Target, a Tox-GHH domain-containing protein from Lachnospiraceae (possibly a single domain of it): MSRRTSEASKAIREAWVTEQQLVLEGKGTRDWTPEQQQSIIDKGKSYDDEGKAFEGHHMKSAEAYPEYQGHSKNIQFLSRIEHQEAYGGSYRNHTNGYYDSETHLTIDFGENIYIPCEVIALSNPVTCLSFNEIIEEKPLEQKLERKTNY

Starting minibinder, 72 residues: MSELERKKAEFEEALRARDYERAFRTVVEAAGARSKASLLRIYLRFSAFVRDQGGSPEDLAEVRRVYERFLQ

Structure prediction before any mutation:
Amino acid sequence: MSRRTSEASKAIREAWVTEQQLVLEGKGTRDWTPEQQQSIIDKGKSYDDEGKAFEGHHMKSAEAYPEYQGHSKNIQFLSRIEHQEAYGGSYRNHTNGYYDSETHLTIDFGENIYIPCEVIALSNPVTCLSFNEIIEEKPLEQKLERKTNY
Amino acid sequence: MSELERKKAEFEEALRARDYERAFRTVVEAAGARSKASLLRIYLRFSAFVRDQGGSPEDLAEVRRVYERFLQ
Repeated sequence: MSRRTSEASKAIREAWVTEQQLVLEGKGTRDWTPEQQQSIIDKGKSYDDEGKAFEGHHMKSAEAYPEYQGHSKNIQFLSRIEHQEAYGGSYRNHTNGYYDSETHLTIDFGENIYIPCEVIALSNPVTCLSFNEIIEEKPLEQKLERKTNY
Repeated sequence: MSELERKKAEFEEALRARDYERAFRTVVEAAGARSKASLLRIYLRFSAFVRDQGGSPEDLAEVRRVYERFLQ
């Protein structure tokens, strides 16, 4: 593995570690579903509806901007389909911006450094409410019903 | 009183004292966790529990530091 590839991969792993910490705080860089939150907690990454792992996208693409390839704050988590769209259908293209999943367009950084993804509060955070839930080997149950009645 | 009930009581006492190192050790022991994967699972659940009990960002940062020290 080239030095450039190894550094870029490390940035993605670090971004997932940070995302796990955010999810534990009821936050994230995407509004993860409870199932996705549980996967981040248990497996260290999230999966889309087709069972494919979310990908770490270098917003300033690693080949075009090698000085940022090791920066975990330059990572945006995208589904495989979103990631292909962010590159305009070819990974030979470079990127310089934030992919907006609602418009399917990239918001260009221009000549500026990357802007880290906004940290948001999760709409439906996974919870842990008892000593027994901490120590059990079973996956935590989805807890939406616990929150909707209060 | 069963061993699990004693561990639960110790855990609750540690939390009242804000002794996250003791609280974490207690749940690790109660779960019988030995592997890095099971320790990670326990940590994530313990951190979520502390948050759900009203823990501050500073409390959660200490929980993280406790886990990191435990791995050494």

The site has two main parts: a target helix bearing L24 and E25, with target I41 nearby, and a loop from target V126 to S130 that leads into a short helix presenting the hydrophobic F131, I134 and I135. Binder helices 1 and 2 cover this hydrophobic group, while helix 3 spans both parts. Each effect reported here is judged from a predicted interface, so structures and outcomes alike are computed rather than measured.

Each candidate is built on, and compared with, the best design so far, called the parent. Residues belong to the binder unless assigned to the target.

## Candidate 1

The predicted affinity for F49→G is compromised. In the parent, F49 of helix 3 lies against target C128, L129, S130 and I134, whereas the mutant cannot be placed reliably. Glycine removes the ring and favors helices poorly, and either effect could be responsible. The parent is retained.

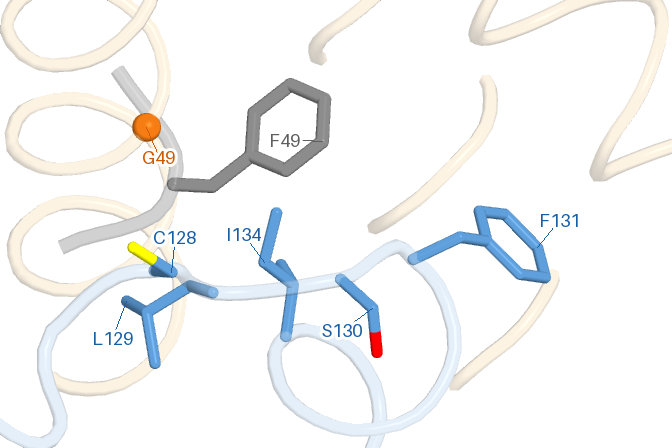
F49→G beside target C128 to F131 and I134, with the old side chain gray, the new one orange and target residues blue. Dashes in these pictures mark polar contacts in a single prediction; a bond that most other predictions lack is treated as absent in the text.

## Candidate 2

Carrying K8→R/V27→A/I42→V, the binder forms a stronger predicted interaction than the parent does. R8 in helix 1 keeps the contact with target F131. A27 in helix 2 now only grazes target F131, I134 and I135, and V42 in helix 3 similarly withdraws from target I134. Elsewhere, K7 replaces L4 against target F131, and R41 gains a salt bridge to target E137. The smaller side chains may let the target helix settle differently, although no mutation can be credited alone. This candidate becomes the parent.

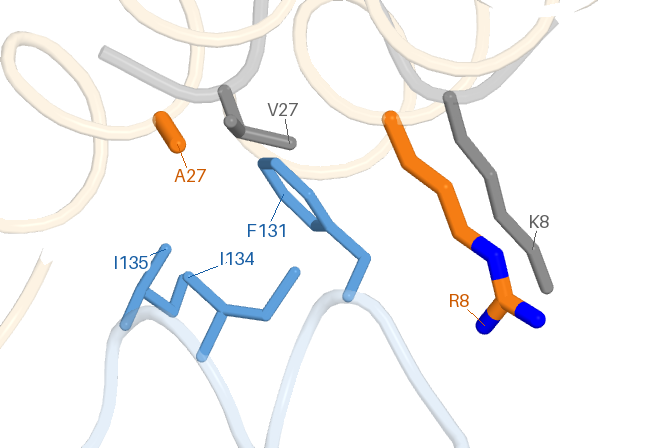
V27→A and K8→R with target F131, I134 and I135.

## Candidate 3

Bearing R45→H, the binder is predicted to bind less strongly. R45 in helix 3 pairs with target D42, hydrogen-bonds to the backbone of target E133, E136 and K138, and rests against target I134 and L140. The mutant has no dependable placement, suggesting that in this background the shorter histidine does not make up for those contacts. The mutation is dropped.

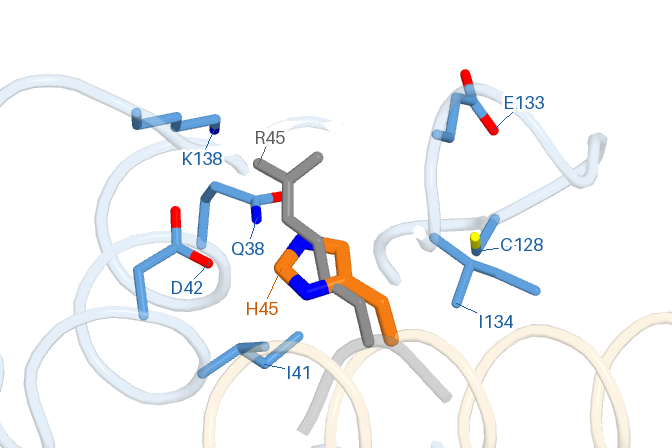
R45→H with target D42, E133, I134 and K138.

## Candidate 4

For A30→V/F49→P, computed affinity is severely compromised. A30 in helix 2 ordinarily meets target F131 and I135, and F49 covers the target loop, but the mutant's position is uncertain. Proline probably distorts helix 3 while removing the ring, and valine may add crowding. Neither is kept.

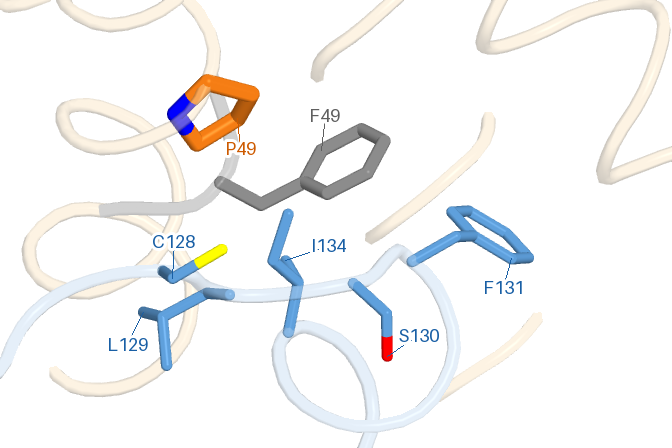
F49→P with target C128 to F131 and I134.

## Candidate 5

With A27→V/A30→K, the modelled interaction is weaker than the parent's. Both alanines face target F131 and I135, and no clear binding mode emerges after their replacement. Since the starting design accommodates V27, the likelier cause is a long, charged lysine against this hydrophobic surface, although the reversion may contribute. The parent stands.

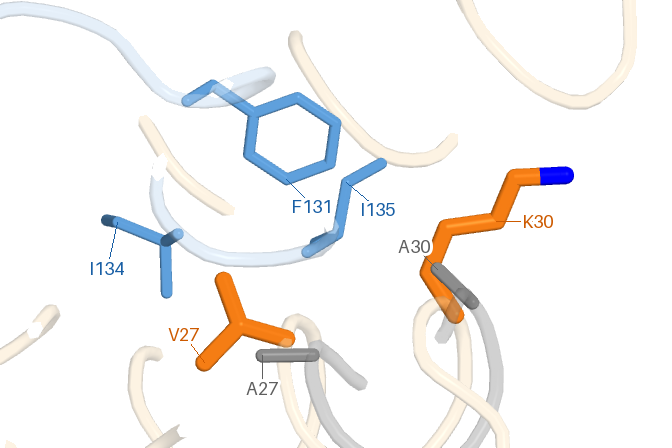
A27→V/A30→K with target F131, I134 and I135.

## Candidate 6

Bearing F11→Y/R41→Q/F49→L, the binder is expected to bind far less strongly. In the parent, F11 of helix 1 contacts target F131 and I134, R41 of helix 3 pairs with target E137, and F49 covers the loop. The mutant cannot be positioned with confidence, and the effects of the added hydroxyl, lost charge and lost ring are inseparable. All are discarded.

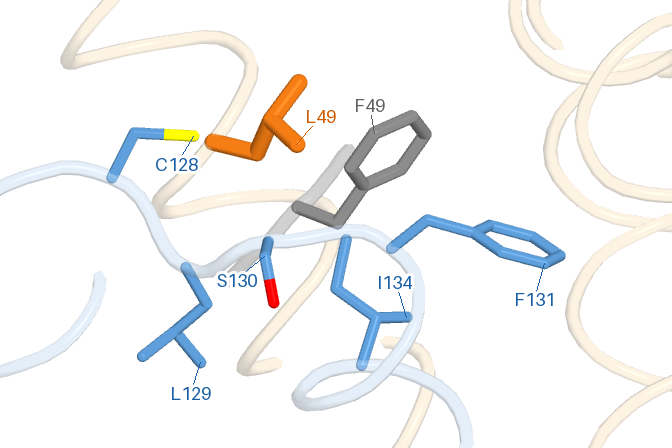
F49→L with target C128 to F131 and I134.

## Candidate 7

Predicted affinity for R51→E is sharply reduced. R51 in helix 3 donates hydrogen bonds to the backbone of target V23, L24 and V126 and lies alongside target E25. The mutant has no well-defined bound position, plausibly because glutamate cannot donate these bonds and repels target E25. R51 is retained.

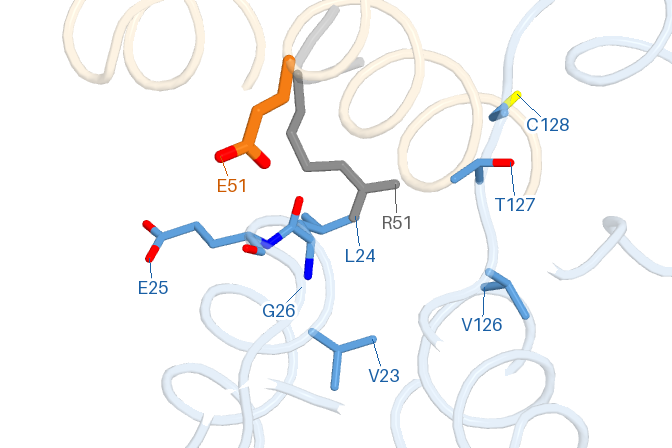
R51→E, overlaid on the parent's pose, with target V23, L24, E25 and V126.

## Candidate 8

Carrying R8→K/R45→I/R51→E, the binder forms a far weaker predicted interaction than the parent. R8 contacts target F131 in the parent, while R45 and R51 bond to separate stretches of target backbone, which neither isoleucine nor glutamate is suited to do. No reliable complex results. R51→E is very damaging alone, so the cost of the other mutations is unknown. The parent is unchanged.

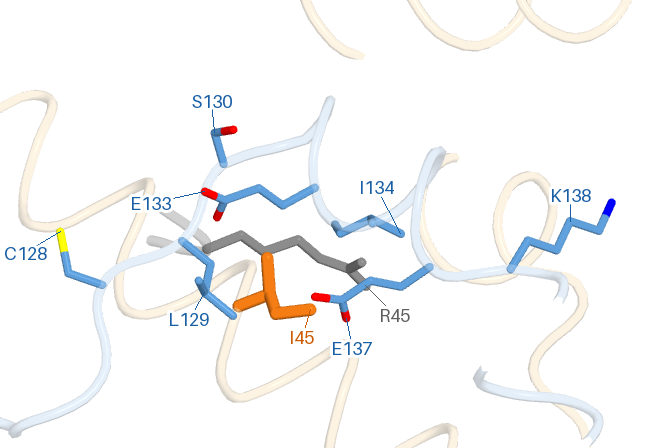
R45→I with target E133, I134, E137 and K138.

## Candidate 9

With A27→Y/F49→Y, the binder is modelled to bind much less strongly. A27 lies just off target F131, I134 and I135, and F49 fits between the target's loop and its I134. The mutant's contacts are unresolved, but a ring at 27 may overfill the space, and a hydroxyl at 49 may be buried without a partner. Both are rejected.

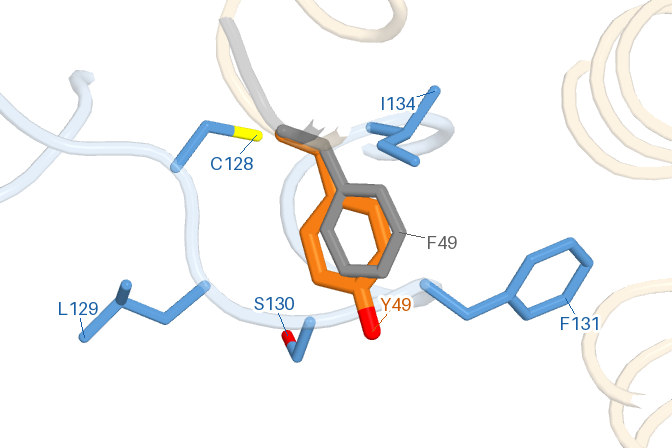
F49→Y, overlaid on the parent's pose, with target C128 to F131 and I134.

## Candidate 10

Computed affinity for A48→I is improved. A48 in helix 3 scarcely reaches target L24 and C128, whereas isoleucine engages both, along with target I41 and T127. L44 also gains contact with target Q20, and S47 leaves target L24. The larger hydrophobic side chain appears to fill a gap between the two parts of the site. A48→I is carried forward.

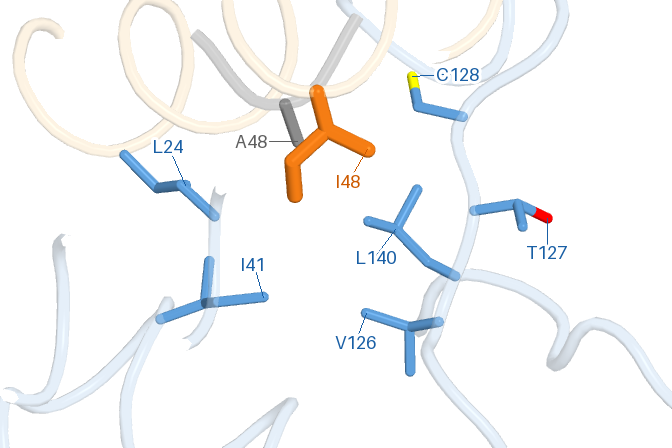
A48→I with target L24, I41, T127 and C128.

## Candidate 11

Carrying L40→K/I48→K, the binder forms a predicted interaction that roughly matches the parent's. Position 40 in helix 3 makes no persistent contact with either side chain. K48 loses target I41 but lies against target L24, V126, T127 and C128, and hydrogen-bonds to the backbone of the first two. R41 and R45 gain contacts with target D42, while R51 loses its bond to target V126, L44 leaves target L24 and D52 leaves target L129. Lysine's aliphatic stem may stand in for isoleucine, with gains and losses offsetting each other. The parent is kept.

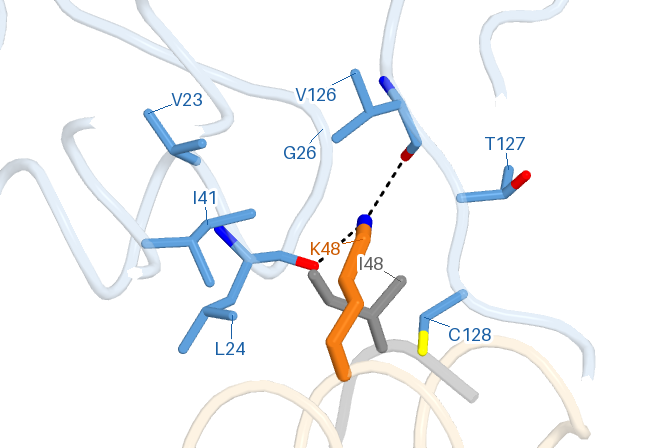
I48→K with target L24, V126, T127 and C128.

## Candidate 12

Bearing I48→N/F49→S, the binder is predicted to bind far less strongly. I48 and F49 together form a hydrophobic surface reaching from target L24 across C128 to I134. Small polar replacements presumably dismantle it, and the mutant finds no convincing placement. Neither mutation is adopted.

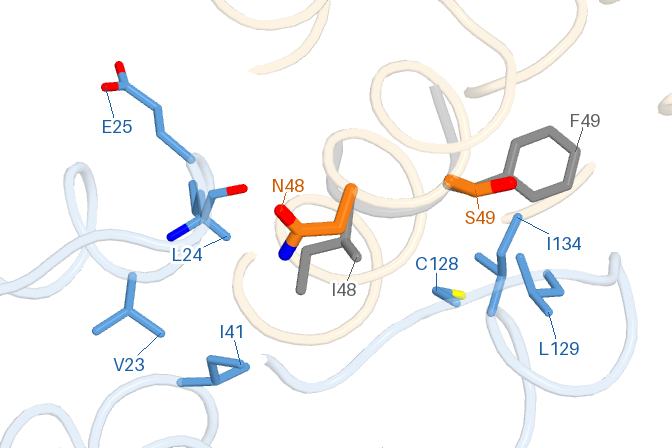
I48→N/F49→S, overlaid on the parent's pose, with target L24, I41, C128 and I134.

## Candidate 13

For L44→Q/R45→H, predicted affinity is improved. Q44 in helix 3 gives up target Q20, stays against target L24 and I41, and adds a hydrogen bond to the latter's backbone. H45 loses arginine's backbone bonds but keeps target I134 and L140 and adds target C128. Y43 gains contact with target L24, and I48 with target V126. Because R45→H alone is unfavorable in candidate 3, its effect may depend on neighbors such as Q44 and I48, or be outweighed by the new bond. Both mutations enter the parent.

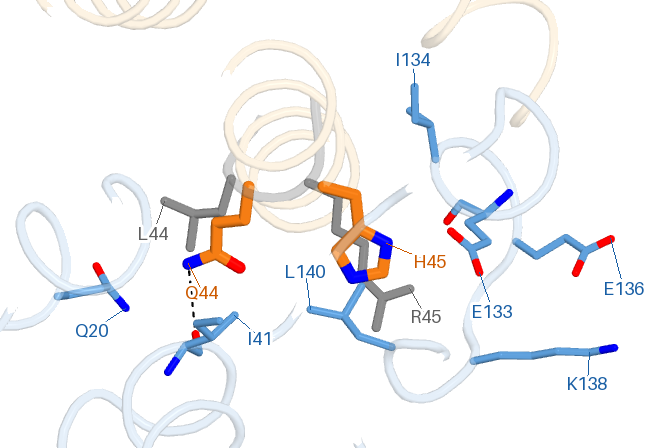
L44→Q/R45→H with target Q20, I41, E133, I134 and L140.

## Candidate 14

With L40→K, the modelled interaction is stronger than the parent's. L40 has no lasting target contact, and K40 only brushes target Q20, so the contacts do not readily explain the gain. The mutation is carried forward.

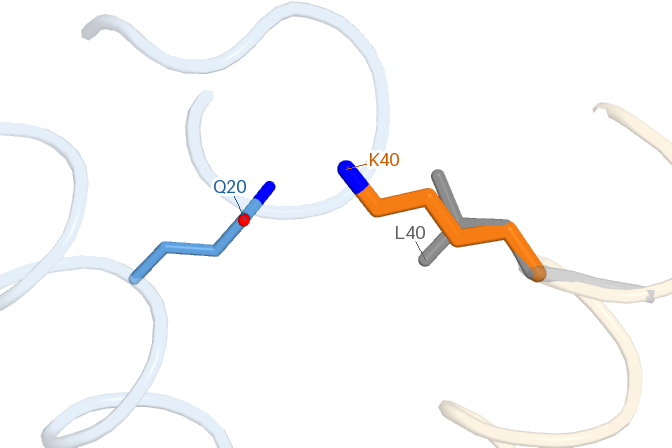
L40→K with target Q20.

## Candidate 15

Bearing I48→L, the binder is expected to bind much less strongly. Leucine preserves contact with target L24, V126 and C128 but loses target T127, which both isoleucine and the lysine of candidate 11 reach. Fit against the loop may therefore matter more than hydrophobicity, although this modest change hardly accounts for so large an effect. I48 stays.

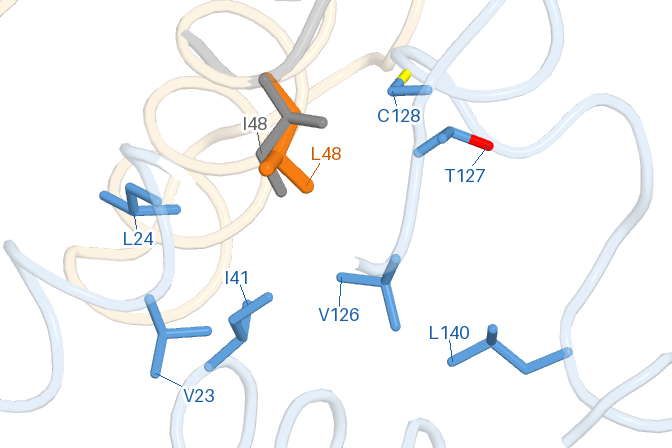
I48→L with target L24, V126, T127 and C128.

## Candidate 16

Computed affinity for K7→R/F11→A/Y43→I is severely compromised. In the parent, K7 of helix 1 skims target F131, F11 contacts target F131 and I134, and Y43 of helix 3 meets target L24. The mutant cannot be placed reliably. Losing aromatic rings on both sides of the site is a plausible cause, though neither loss is isolated. The parent stands.

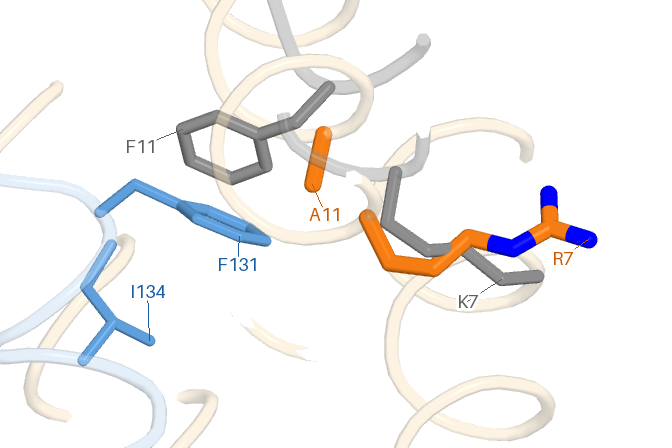
F11→A and K7→R, overlaid on the parent's pose, with target F131 and I134.

## Candidate 17

Carrying Q44→L/H45→R/I48→A, the binder forms a far weaker predicted interaction than the parent. R45 keeps the backbone bond that H45 now makes to target E133 and recovers those to target E136 and K138. However, L44 loses the bond to target I41, and A48 leaves target L24, V126 and T127, with only marginal contact to C128. These reversions undo candidates 10 and 13, and arginine's bonds apparently cannot compensate. None is kept.

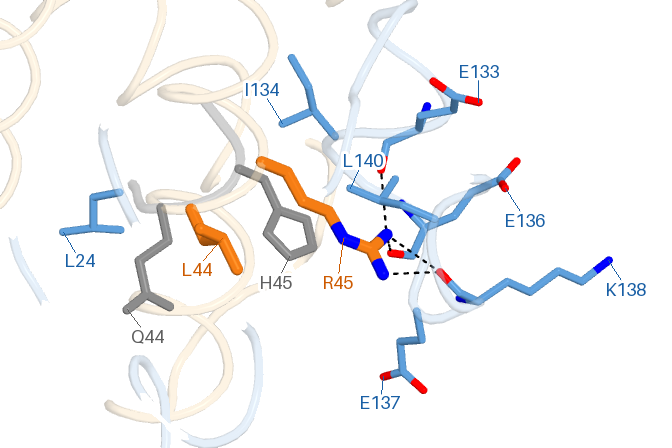
H45→R and Q44→L with target L24, E133, E136 and K138.

## Candidate 18

With F11→W/A27→H/F49→L, the binder is predicted to bind far less strongly. All three parent residues border target I134, and the mutant has no settled binding mode. Larger rings at 11 and 27 may crowd the target helix, while leucine may cover the loop less fully than F49. The parent is retained.

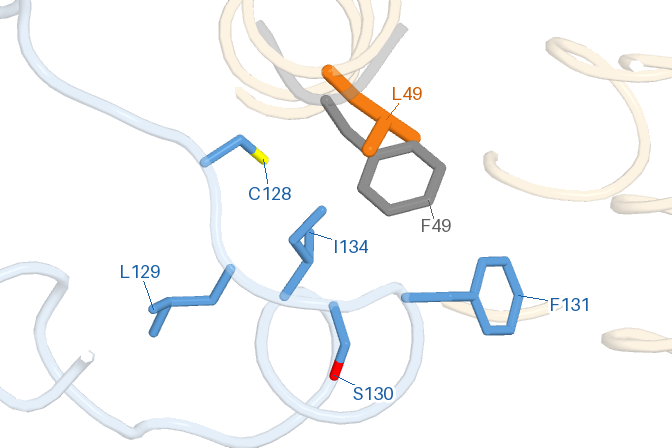
F49→L with target C128 to F131 and I134.

## Candidate 19

Predicted affinity for R41→K/R51→M is greatly compromised. In the parent, R41 hydrogen-bonds to the backbone of target I134, I135 and E136, and R51 to that of target L24 and V126. The mutant's placement is uncertain. Lysine keeps the charge but lacks arginine's broad array of donors, and methionine offers neither, so both backbone anchors are probably impaired. The mutations are discarded.

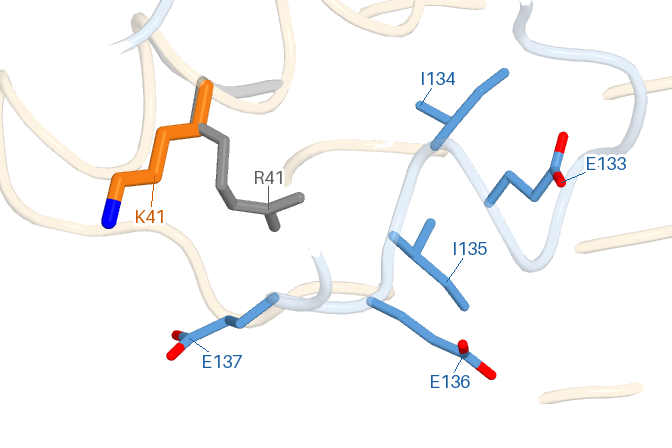
R41→K, overlaid on the parent's pose, with target E133 to E137.

## Final design and site preferences

The best design is candidate 14, which differs from the start by K8→R/V27→A/L40→K/I42→V/L44→Q/R45→H/A48→I. Its interface is modelled with confidence, and its predicted binding is far better than that of the starting design.

Final sequence: MSELERKRAEFEEALRARDYERAFRTAVEAAGARSKASLKRVYQHFSIFVRDQGGSPEDLAEVRRVYERFLQ

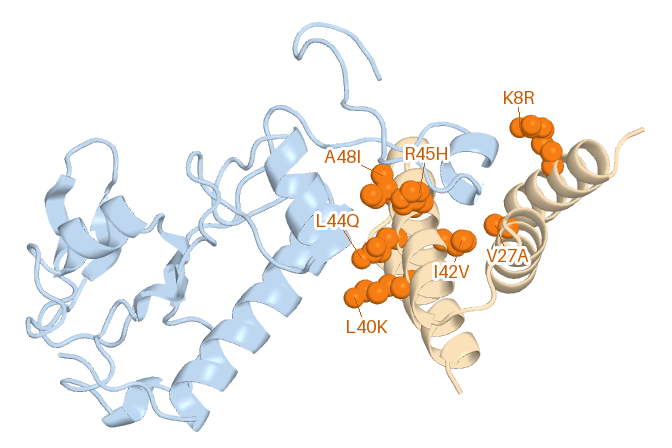
The final complex, with the target pale blue, the binder pale orange and side chains that differ from the start as orange spheres.

The predictions favor a closely fitted hydrophobic surface around target F131, I134 and I135, formed by phenylalanines at 11, 46 and 49 and alanines at 30 and 31, with small side chains nearby at 27 and 42. F49 also covers the target loop, and isoleucine at 48 links that loop to target L24, which Y43 contacts as well.

Around this core, they favor polar side chains that bond to the target backbone: arginine at 41 for target I134 to E136, arginine at 51 for target L24 and V126, glutamine at 44 for target I41, and aspartate at 52 for target C128. R8 adds a hydrogen bond to target N132. Histidine at 45 is favored only in the company of Q44 and I48, and lysine at 40 helps for reasons that remain unclear.

The predictions most directly disfavor glycine at 49, glutamate at 51 and even the conservative leucine at 48. Less certainly, because the evidence comes from combined mutations, they argue against other replacements of F49, changes to F11 or R41, bulk or charge at 27 and 30, and small or short polar side chains at 48.